Nanobody substitutions against glucosamine 6-phosphate N-acetyltransferase

The target is an insect (Endopterygota) glucosamine 6-phosphate N-acetyltransferase, an enzyme of the pathway that makes UDP-N-acetylglucosamine. The site considered here combines helices and loops from several separate stretches of its chain.

Target sequence: MGMEKNGNAEGKLSEYLYPPEILKRLDFSKSPAKFHPKISAVDPGEDWMIVRPLQRSDYDKGFLQLLSQLTSVGNITRKQYDDRFTKMKHSGGYYVTVIEDTRINKLIGAATLTIEQKFIHNCSLRGRLEDVVVNDTYRGKQLGKLIVVTVSLLAQELGCYKMSLDCKDKLIKFYETLGYKMEPGNSNAMNMRFDEPS

Starting nanobody: QVQLQESGGGLVQPGGSLRLSCAASGRTLIINSASWFRQAPGKEREFVATAVFTLGIAFYADSVQGRFTVSRDNAKNTVYLQMNSLKPEDTAVYYCAIEAFEEGGEPEDYWGQGTQVTVSS

Predicted complex (target, then binder):
Amino acid sequence: MGMEKNGNAEGKLSEYLYPPEILKRLDFSKSPAKFHPKISAVDPGEDWMIVRPLQRSDYDKGFLQLLSQLTSVGNITRKQYDDRFTKMKHSGGYYVTVIEDTRINKLIGAATLTIEQKFIHNCSLRGRLEDVVVNDTYRGKQLGKLIVVTVSLLAQELGCYKMSLDCKDKLIKFYETLGYKMEPGNSNAMNMRFDEPS
Amino acid sequence: QVQLQESGGGLVQPGGSLRLSCAASGRTLIINSASWFRQAPGKEREFVATAVFTLGIAFYADSVQGRFTVSRDNAKNTVYLQMNSLKPEDTAVYYCAIEAFEEGGEPEDYWGQGTQVTVSS
């Protein structure tokens, strides 16, 4: 069993979006990514860096402010955040993973893995990578690589037969260094936008 | 209206340094990424460097790797290209492009008008 019984050092499982122990099983040697120096989800390079699942309390650690660097977030209340967190946790298949700077109790990286259940491929699972963002003032800490590789290995650990993403052309080379491949002739992203009712 | 303007170009001797700036004016933007391209007379425009601030990464063309660095100043809405150890083959018009959004908006691409860099003895 090997559980810690003090009740405060590890945090409560109900506080996390998903069980944090799965991140301790990730084998970074399975990724083609090159880290200089070598780092992993459990050894991210600094004693003040923690890679972990999203927590309910992350509303107060700047999660939405971090996401606002990526795109528009809007004015999300604590209740909206808590409700969305609860729905994601209960439905399952949402693996929002963050990097925390524990010196200032702020999030400095985030990525979302979603799991699609499929009938095809023998009732398989497919992972999707969404909403990747880091605080770029942390030079030399390899945050973008770290968070993407972490959630990519997480998809593999969860039994996904593949992990997919959409990206701008300028990012193709970046994701290729992390083990992704563009599929020629079958790589188009298409969107249908639904406007707000007037 | 958002307007991009490069500055910091000019004439420099081989081995010298220049810092190009690319400034957005008119509105406050959140910059997701910035790219630099260059075009020498009679040649096609070529990629120089990209920084993706949302991922904390940068890419450089092989010909400039180790000599050029892209950065930004968040407070000034400005992106920089630091060019060191300049060579005559770096002579070109340099263009910046940014992917950015206003609060409440969607990311869009913006291009600058170019600035001349000439490296000659």

Every structure and binding outcome below comes from computation, with nothing measured in the laboratory. Residues are numbered sequentially along each chain, not by an antibody scheme. Substitutions are always in the binder, and each trial is built on and compared with the template, meaning the best design so far.

Trial 1, T54I in CDR2, gives a predicted loss. Isoleucine replaces threonine's hydroxyl with extra hydrocarbon, but neither the starting design nor the variant is reliably placed on the target, so contacts cannot explain the result.

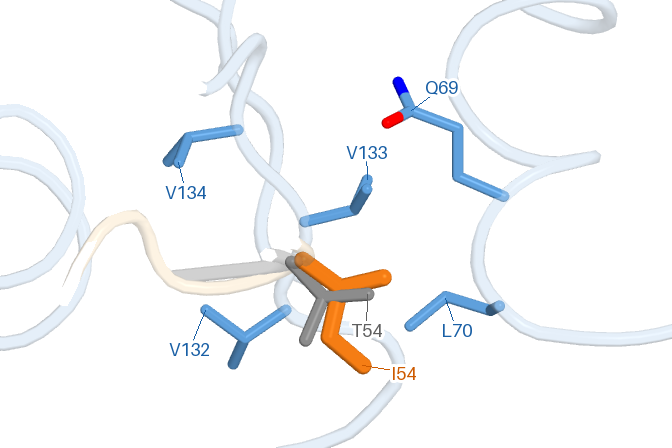
T54I beside target Q69, L70 and V132 to V134, with the old side chain in gray, the new one in orange and target residues in blue. Only one of the repeated predictions is pictured each time, with dashes for its possible hydrogen bonds; the text counts only contacts that most of the models share.

Trial 2 makes F53L, also in CDR2, and predicted binding is reduced. An aromatic ring gives way to a smaller aliphatic group, again with no trustworthy pose to interpret. The starting design remains the template.

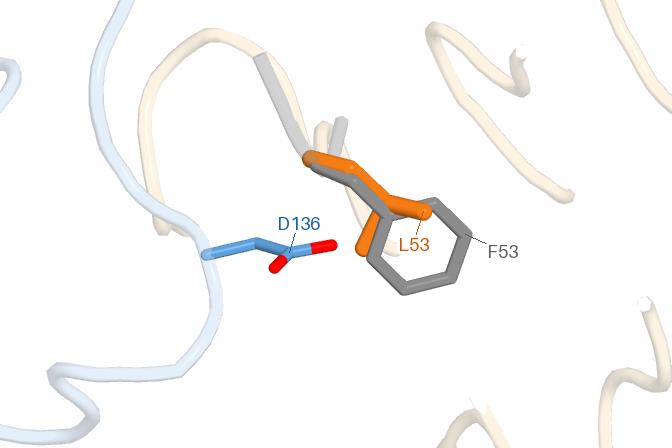
F53L with target D136.

Trial 3, I30T+S33G in CDR1, is a predicted gain. The binder now takes a defined pose, with T30 grazing target S68 and Q69, and G33 just reaching target K170. Threonine may suit those polar neighbours better than isoleucine, or glycine may let the loop settle, but the contacts are faint and the effects cannot be separated. Both substitutions enter the template.

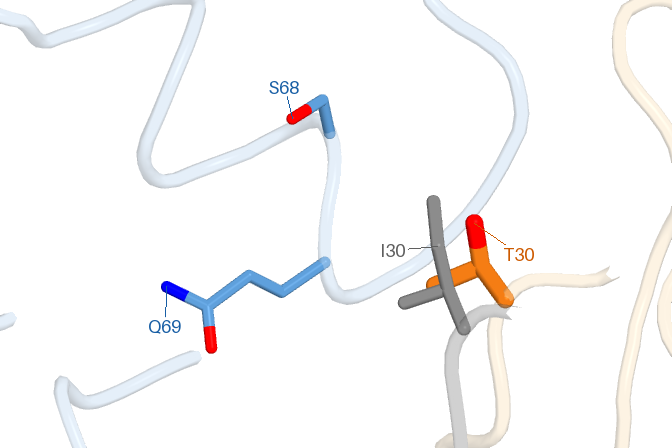
I30T with target S68 and Q69.

Trial 4 combines N32S+T54S, and predicted affinity is lower. In CDR1, N32 hydrogen-bonds to the backbone of target L70, whereas S32 only brushes target Q69. In CDR2, S54 keeps the main-chain hydrogen bond with target V134 but loses threonine's packing against target L70 and V133. Either the shorter reach at 32 or the missing methyl at 54 could be responsible.

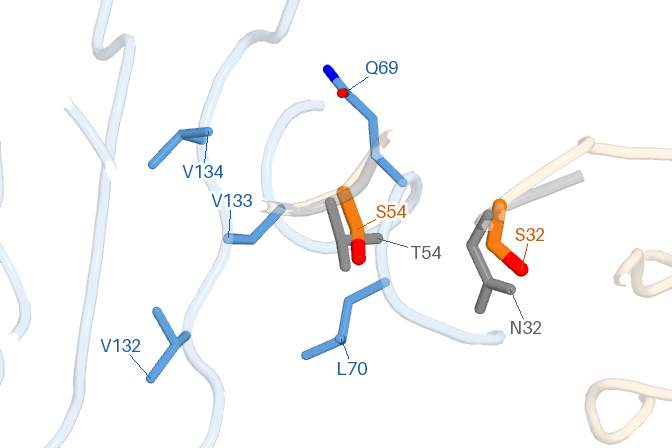
N32S and T54S with target Q69, L70 and V132 to V134.

Trial 5, G33S+F53I+L55D, leaves predicted binding about unchanged. The pose, however, is different. The template's L55, in CDR2, rests on a hydrophobic patch of target V132, L171 and F174, while D55 lies against target G92 and Y95 and hydrogen-bonds to Y95 and the G93 backbone. I53 has no lasting contact, and S33 skims target P19. A carboxylate is poorly suited to the original patch, which may explain the move. The template is kept.

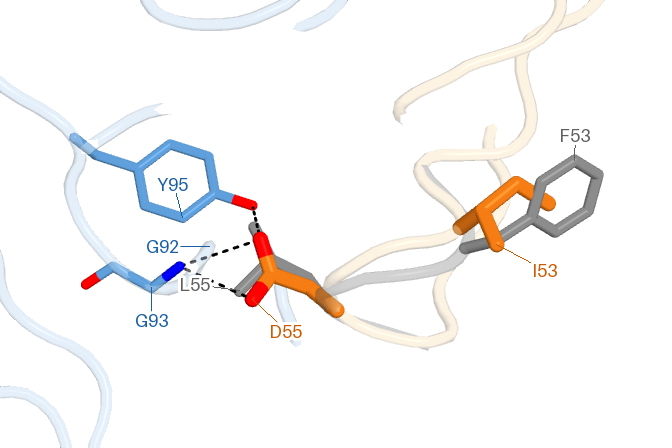
L55D and F53I with target G92, G93 and Y95, the old binder being laid onto the new pose.

In trial 6, F101Y in CDR3 is predicted to be tolerated. F101 lies along target Q69 to S72. Tyrosine keeps most of that packing and hydrogen-bonds to the backbone of target S68 and T71, while binder N32 gains a bond to the target Q69 backbone. The new bonds may only repay the cost of taking polar groups out of water, and the template retains F101.

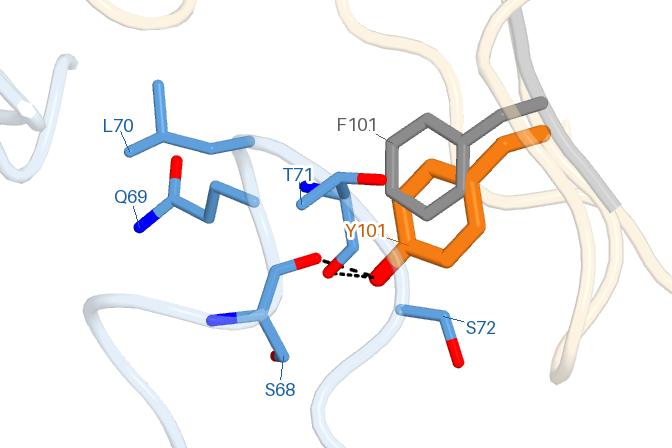
F101Y with target S68 to S72.

Trial 7, N32H+S35W+F101W, brings a large predicted loss. No dependable pose remains, whereas in the template N32 bonds to the target L70 backbone, S35 in CDR1 lightly meets target K170, and F101 covers target Q69 to S72. All three side chains grow, so crowding is plausible, though none can be blamed individually.

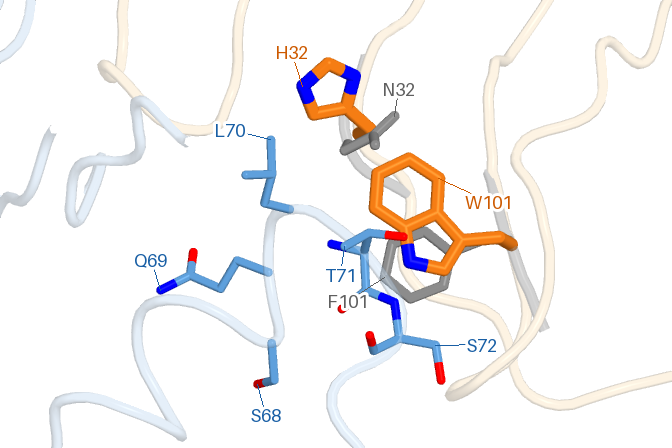
F101W and N32H laid onto the earlier design's pose, with target S68 to S72.

Trial 8 makes V52A in CDR2, with predicted affinity about the same. Valine sits against target K170 and L171, while alanine hardly reaches L171, and binder T54 gains contact with target Q69. The lost packing seems either minor or compensated. V52 stays in the template.

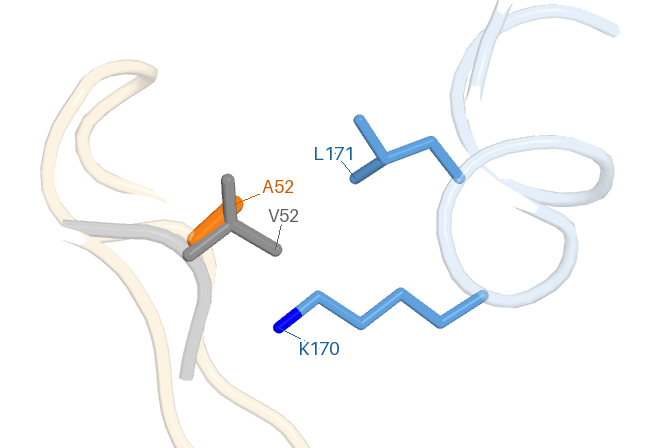
V52A with target K170 and L171.

Trial 9, L55F+G56I+I57S, is predicted to be severely damaging. In the template, this part of CDR2 sets L55 on the hydrophobic patch, G56 close to target V134 and D136, and I57 against target F174. The variant cannot be placed reliably. Added bulk at 55 and 56 may prevent the loop from seating, and serine at 57 offers little nonpolar surface.

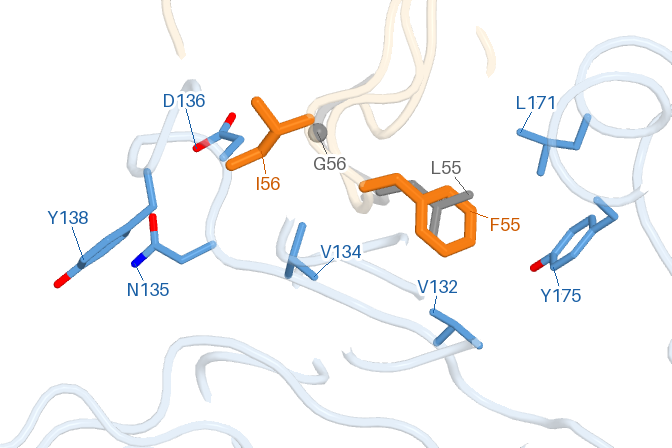
L55F and G56I with target V132, V134 to D136, Y138, L171 and Y175.

With L55Y+F101I+P107S in trial 10, predicted binding is reduced. Y55 keeps leucine's partners, adds packing and a hydrogen bond to target Y175, and forms a main-chain bond with target G144. In CDR3, however, I101 holds target L70 and T71 but loses Q69 and S72, and S107 trades proline's light contact with target L70 and T71 for one with K168. The N32 bond to target L70 and the salt bridge from binder D109 to target K168 also disappear. These losses appear to outweigh anything the tyrosine adds.

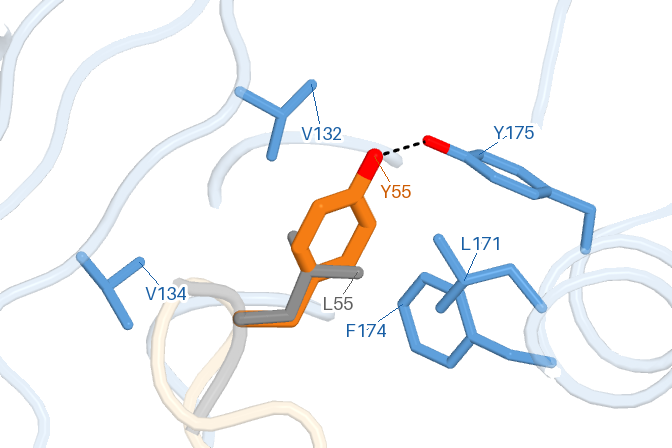
L55Y with target V132, V134, L171, F174 and Y175.

Trial 11 introduces T50R+G56V+G105I, and predicted affinity is far lower. The original residues make only glancing contacts, yet the variant has no credible pose. Arginine at 50 in CDR2 would bring positive charge near target K170, and branched residues replacing glycines may restrict CDR2 and CDR3. The trial does not distinguish these possibilities.

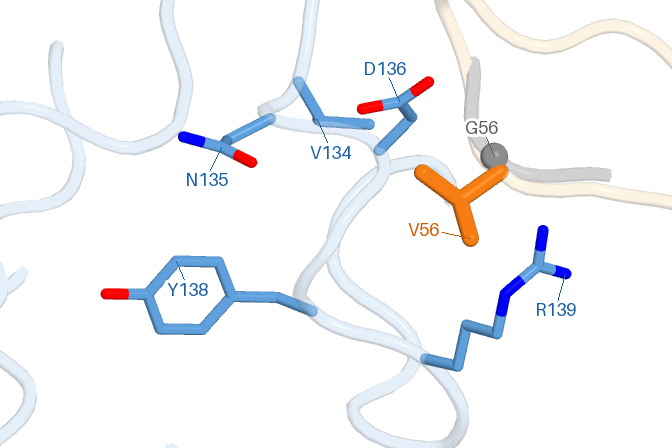
G56V with target V134 to D136, Y138 and R139.

Trial 12, G105L in CDR3, produces no clear predicted change. Glycine skirts target T71 and S72, and leucine only grazes S72. Binder R72 gains a hydrogen bond to target Q69, and binder E103 bonds to target S72 and the G74 backbone, but the D109 salt bridge to target K168 is lost. These shifts may cancel, and the substitution is not kept.

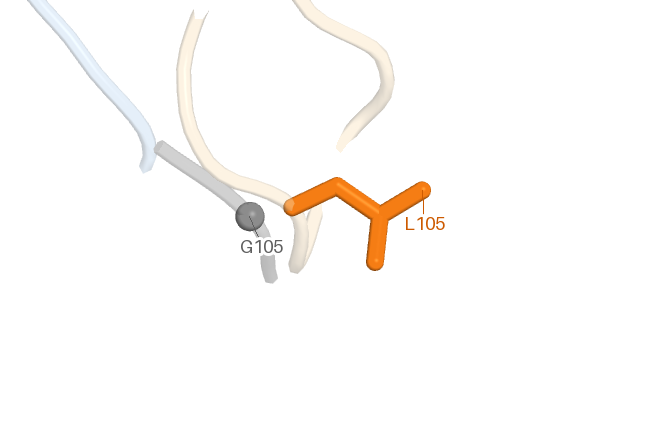
G105L, with no target residue near enough to be drawn.

Trial 13, G105K, is predicted to be tolerated. Lysine makes only a marginal contact with target T71. Since hydrophobic and charged side chains both make little difference, position 105 probably faces mostly solvent. The template keeps its glycine.

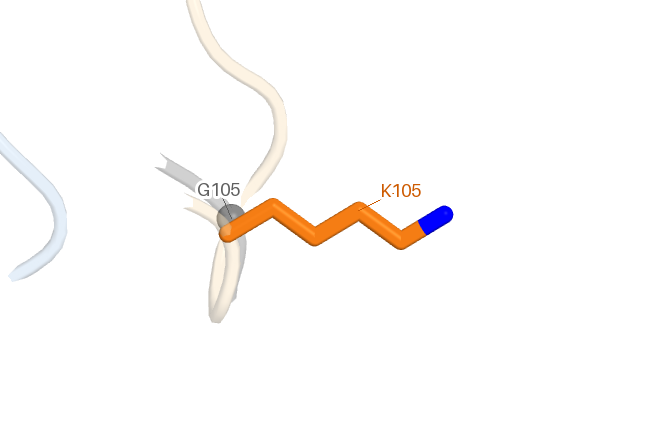
G105K, with no target residue within drawing distance.

Trial 14 makes N32K in CDR1, and predicted binding is improved. Lysine preserves asparagine's hydrogen bond to the target L70 backbone and also packs against that residue, although binder V52 loses its packing with target K170. A long hydrocarbon stem ending in a hydrogen-bond donor plausibly suits both the leucine and its carbonyl. K32 joins the template.

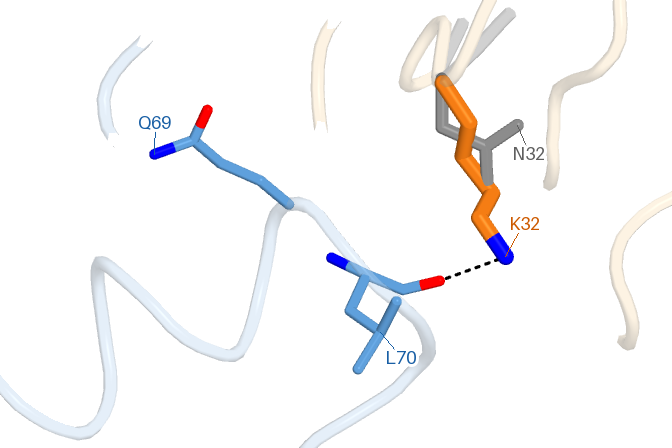
N32K with target Q69 and L70.

Trial 15, E99G+G104E in CDR3, results in a predicted loss. E99 lies against target K168 and forms salt bridges with K168 and K170, none of which glycine can replace. E104 loses the hydrogen bond from the G104 backbone to target S72, and the matching bond from binder G105 goes too. Net charge is conserved, which suggests that the placement of the acid, the shape of the loop or both matter.

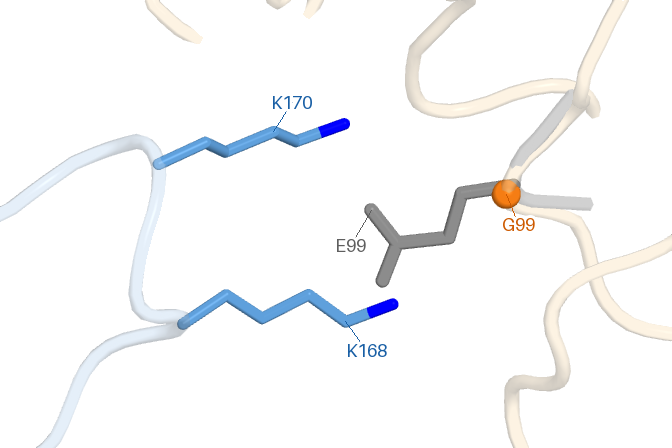
E99G with target K168 and K170.

In trial 16, T54P+F101I greatly reduces predicted binding. The variant has no reliable pose. Proline lacks an amide hydrogen and constrains the backbone, so it could disrupt the main-chain pairing of T54 with target V134. Isoleucine removes the ring lying on target Q69 to T71, and may contribute as well.

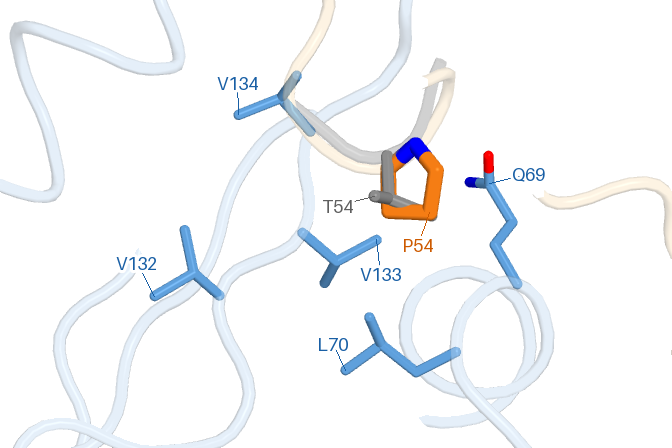
T54P with target Q69, L70 and V132 to V134.

Trial 17, G56S+F101L+P107L, gives a large predicted loss, with no convincing placement on the target. It adds a hydroxyl near target V134 and D136, removes the aromatic ring from target Q69 to T71, and replaces a proline at the edge of target L70 and T71. Poorer packing and a less organised CDR3 are possible causes, but no substitution is isolated.

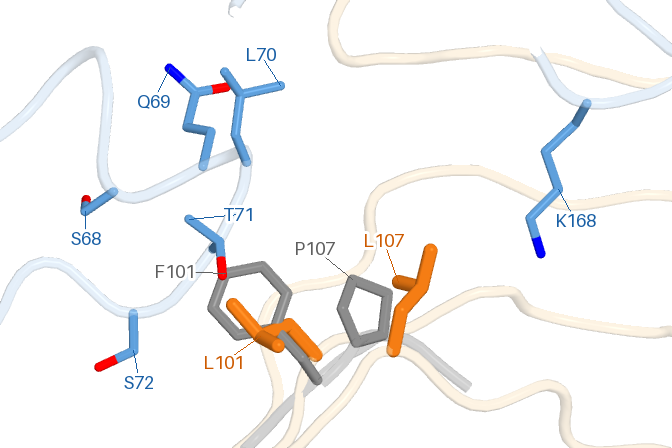
F101L and P107L with target S68 to S72 and K168.

Trial 18, G33S+G56A+E102Y, is predicted to be advantageous. G33 has no steady contact in the template, while the restored serine hydrogen-bonds to target K170. A56 turns glycine's slight contact into packing against target D136. In CDR3, where E102 only brushes target S72, Y102 bonds to it through the main chain, so the role of the ring is unclear. The credit belongs to the set, and all three are carried forward.

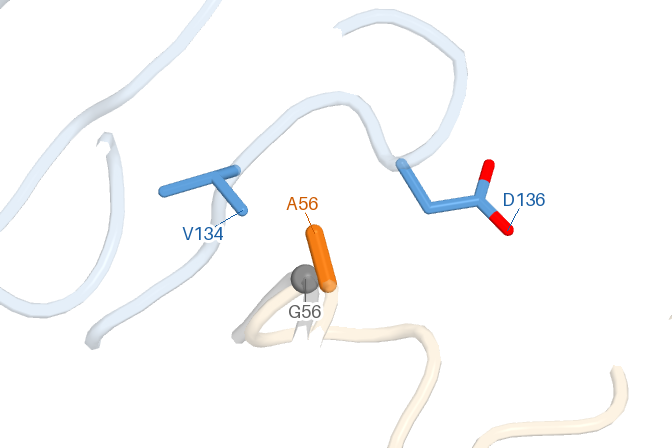
G56A with target V134 and D136.

The design from trial 18 is the best overall. It differs from the start by I30T+N32K+G56A+E102Y, position 33 having returned to serine. Its predicted binding is greatly improved over the start, and its interface is modelled with moderate confidence.

Final nanobody: QVQLQESGGGLVQPGGSLRLSCAASGRTLTIKSASWFRQAPGKEREFVATAVFTLAIAFYADSVQGRFTVSRDNAKNTVYLQMNSLKPEDTAVYYCAIEAFYEGGEPEDYWGQGTQVTVSS

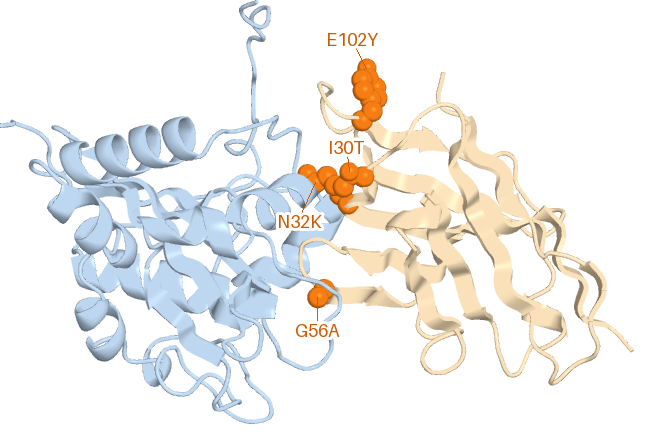
The whole final complex, with the target in pale blue, the binder in pale orange and side chains that differ from the start as orange spheres.

The predictions favor a binder that covers the target's hydrophobic patch with CDR2. Binder L55 meets target V132, L171 and F174, flanked by the aliphatic V52 and I57, although alanine is tolerated at 52. Threonine at 54 combines side-chain packing with a main-chain bond to target V134. Binder F53 and a small residue at 56, alanine in the final design, sit against target D136, which also forms a salt bridge with binder framework residue R72.

Along target Q69 to G74, the favored binder has threonine at 30, a long hydrogen-bond donor such as lysine at 32, phenylalanine or tyrosine at 101, and a CDR3 backbone able to bond to target S72. The target's basic residues call for acidic or polar partners: binder E99 for K168 and K170, D109 for K168, E106 for R193, and S33 for K170. Position 105 accepts leucine or lysine without predicted benefit.

The predictions argue against T54I and F53L, each tried alone on the starting design. Other warnings come from combined substitutions and are less certain: serine or proline at 54, aromatic rings at 55, side chains larger than alanine at 56, serine or histidine at 32, aliphatic residues or tryptophan at 101, and removal of E99 or P107.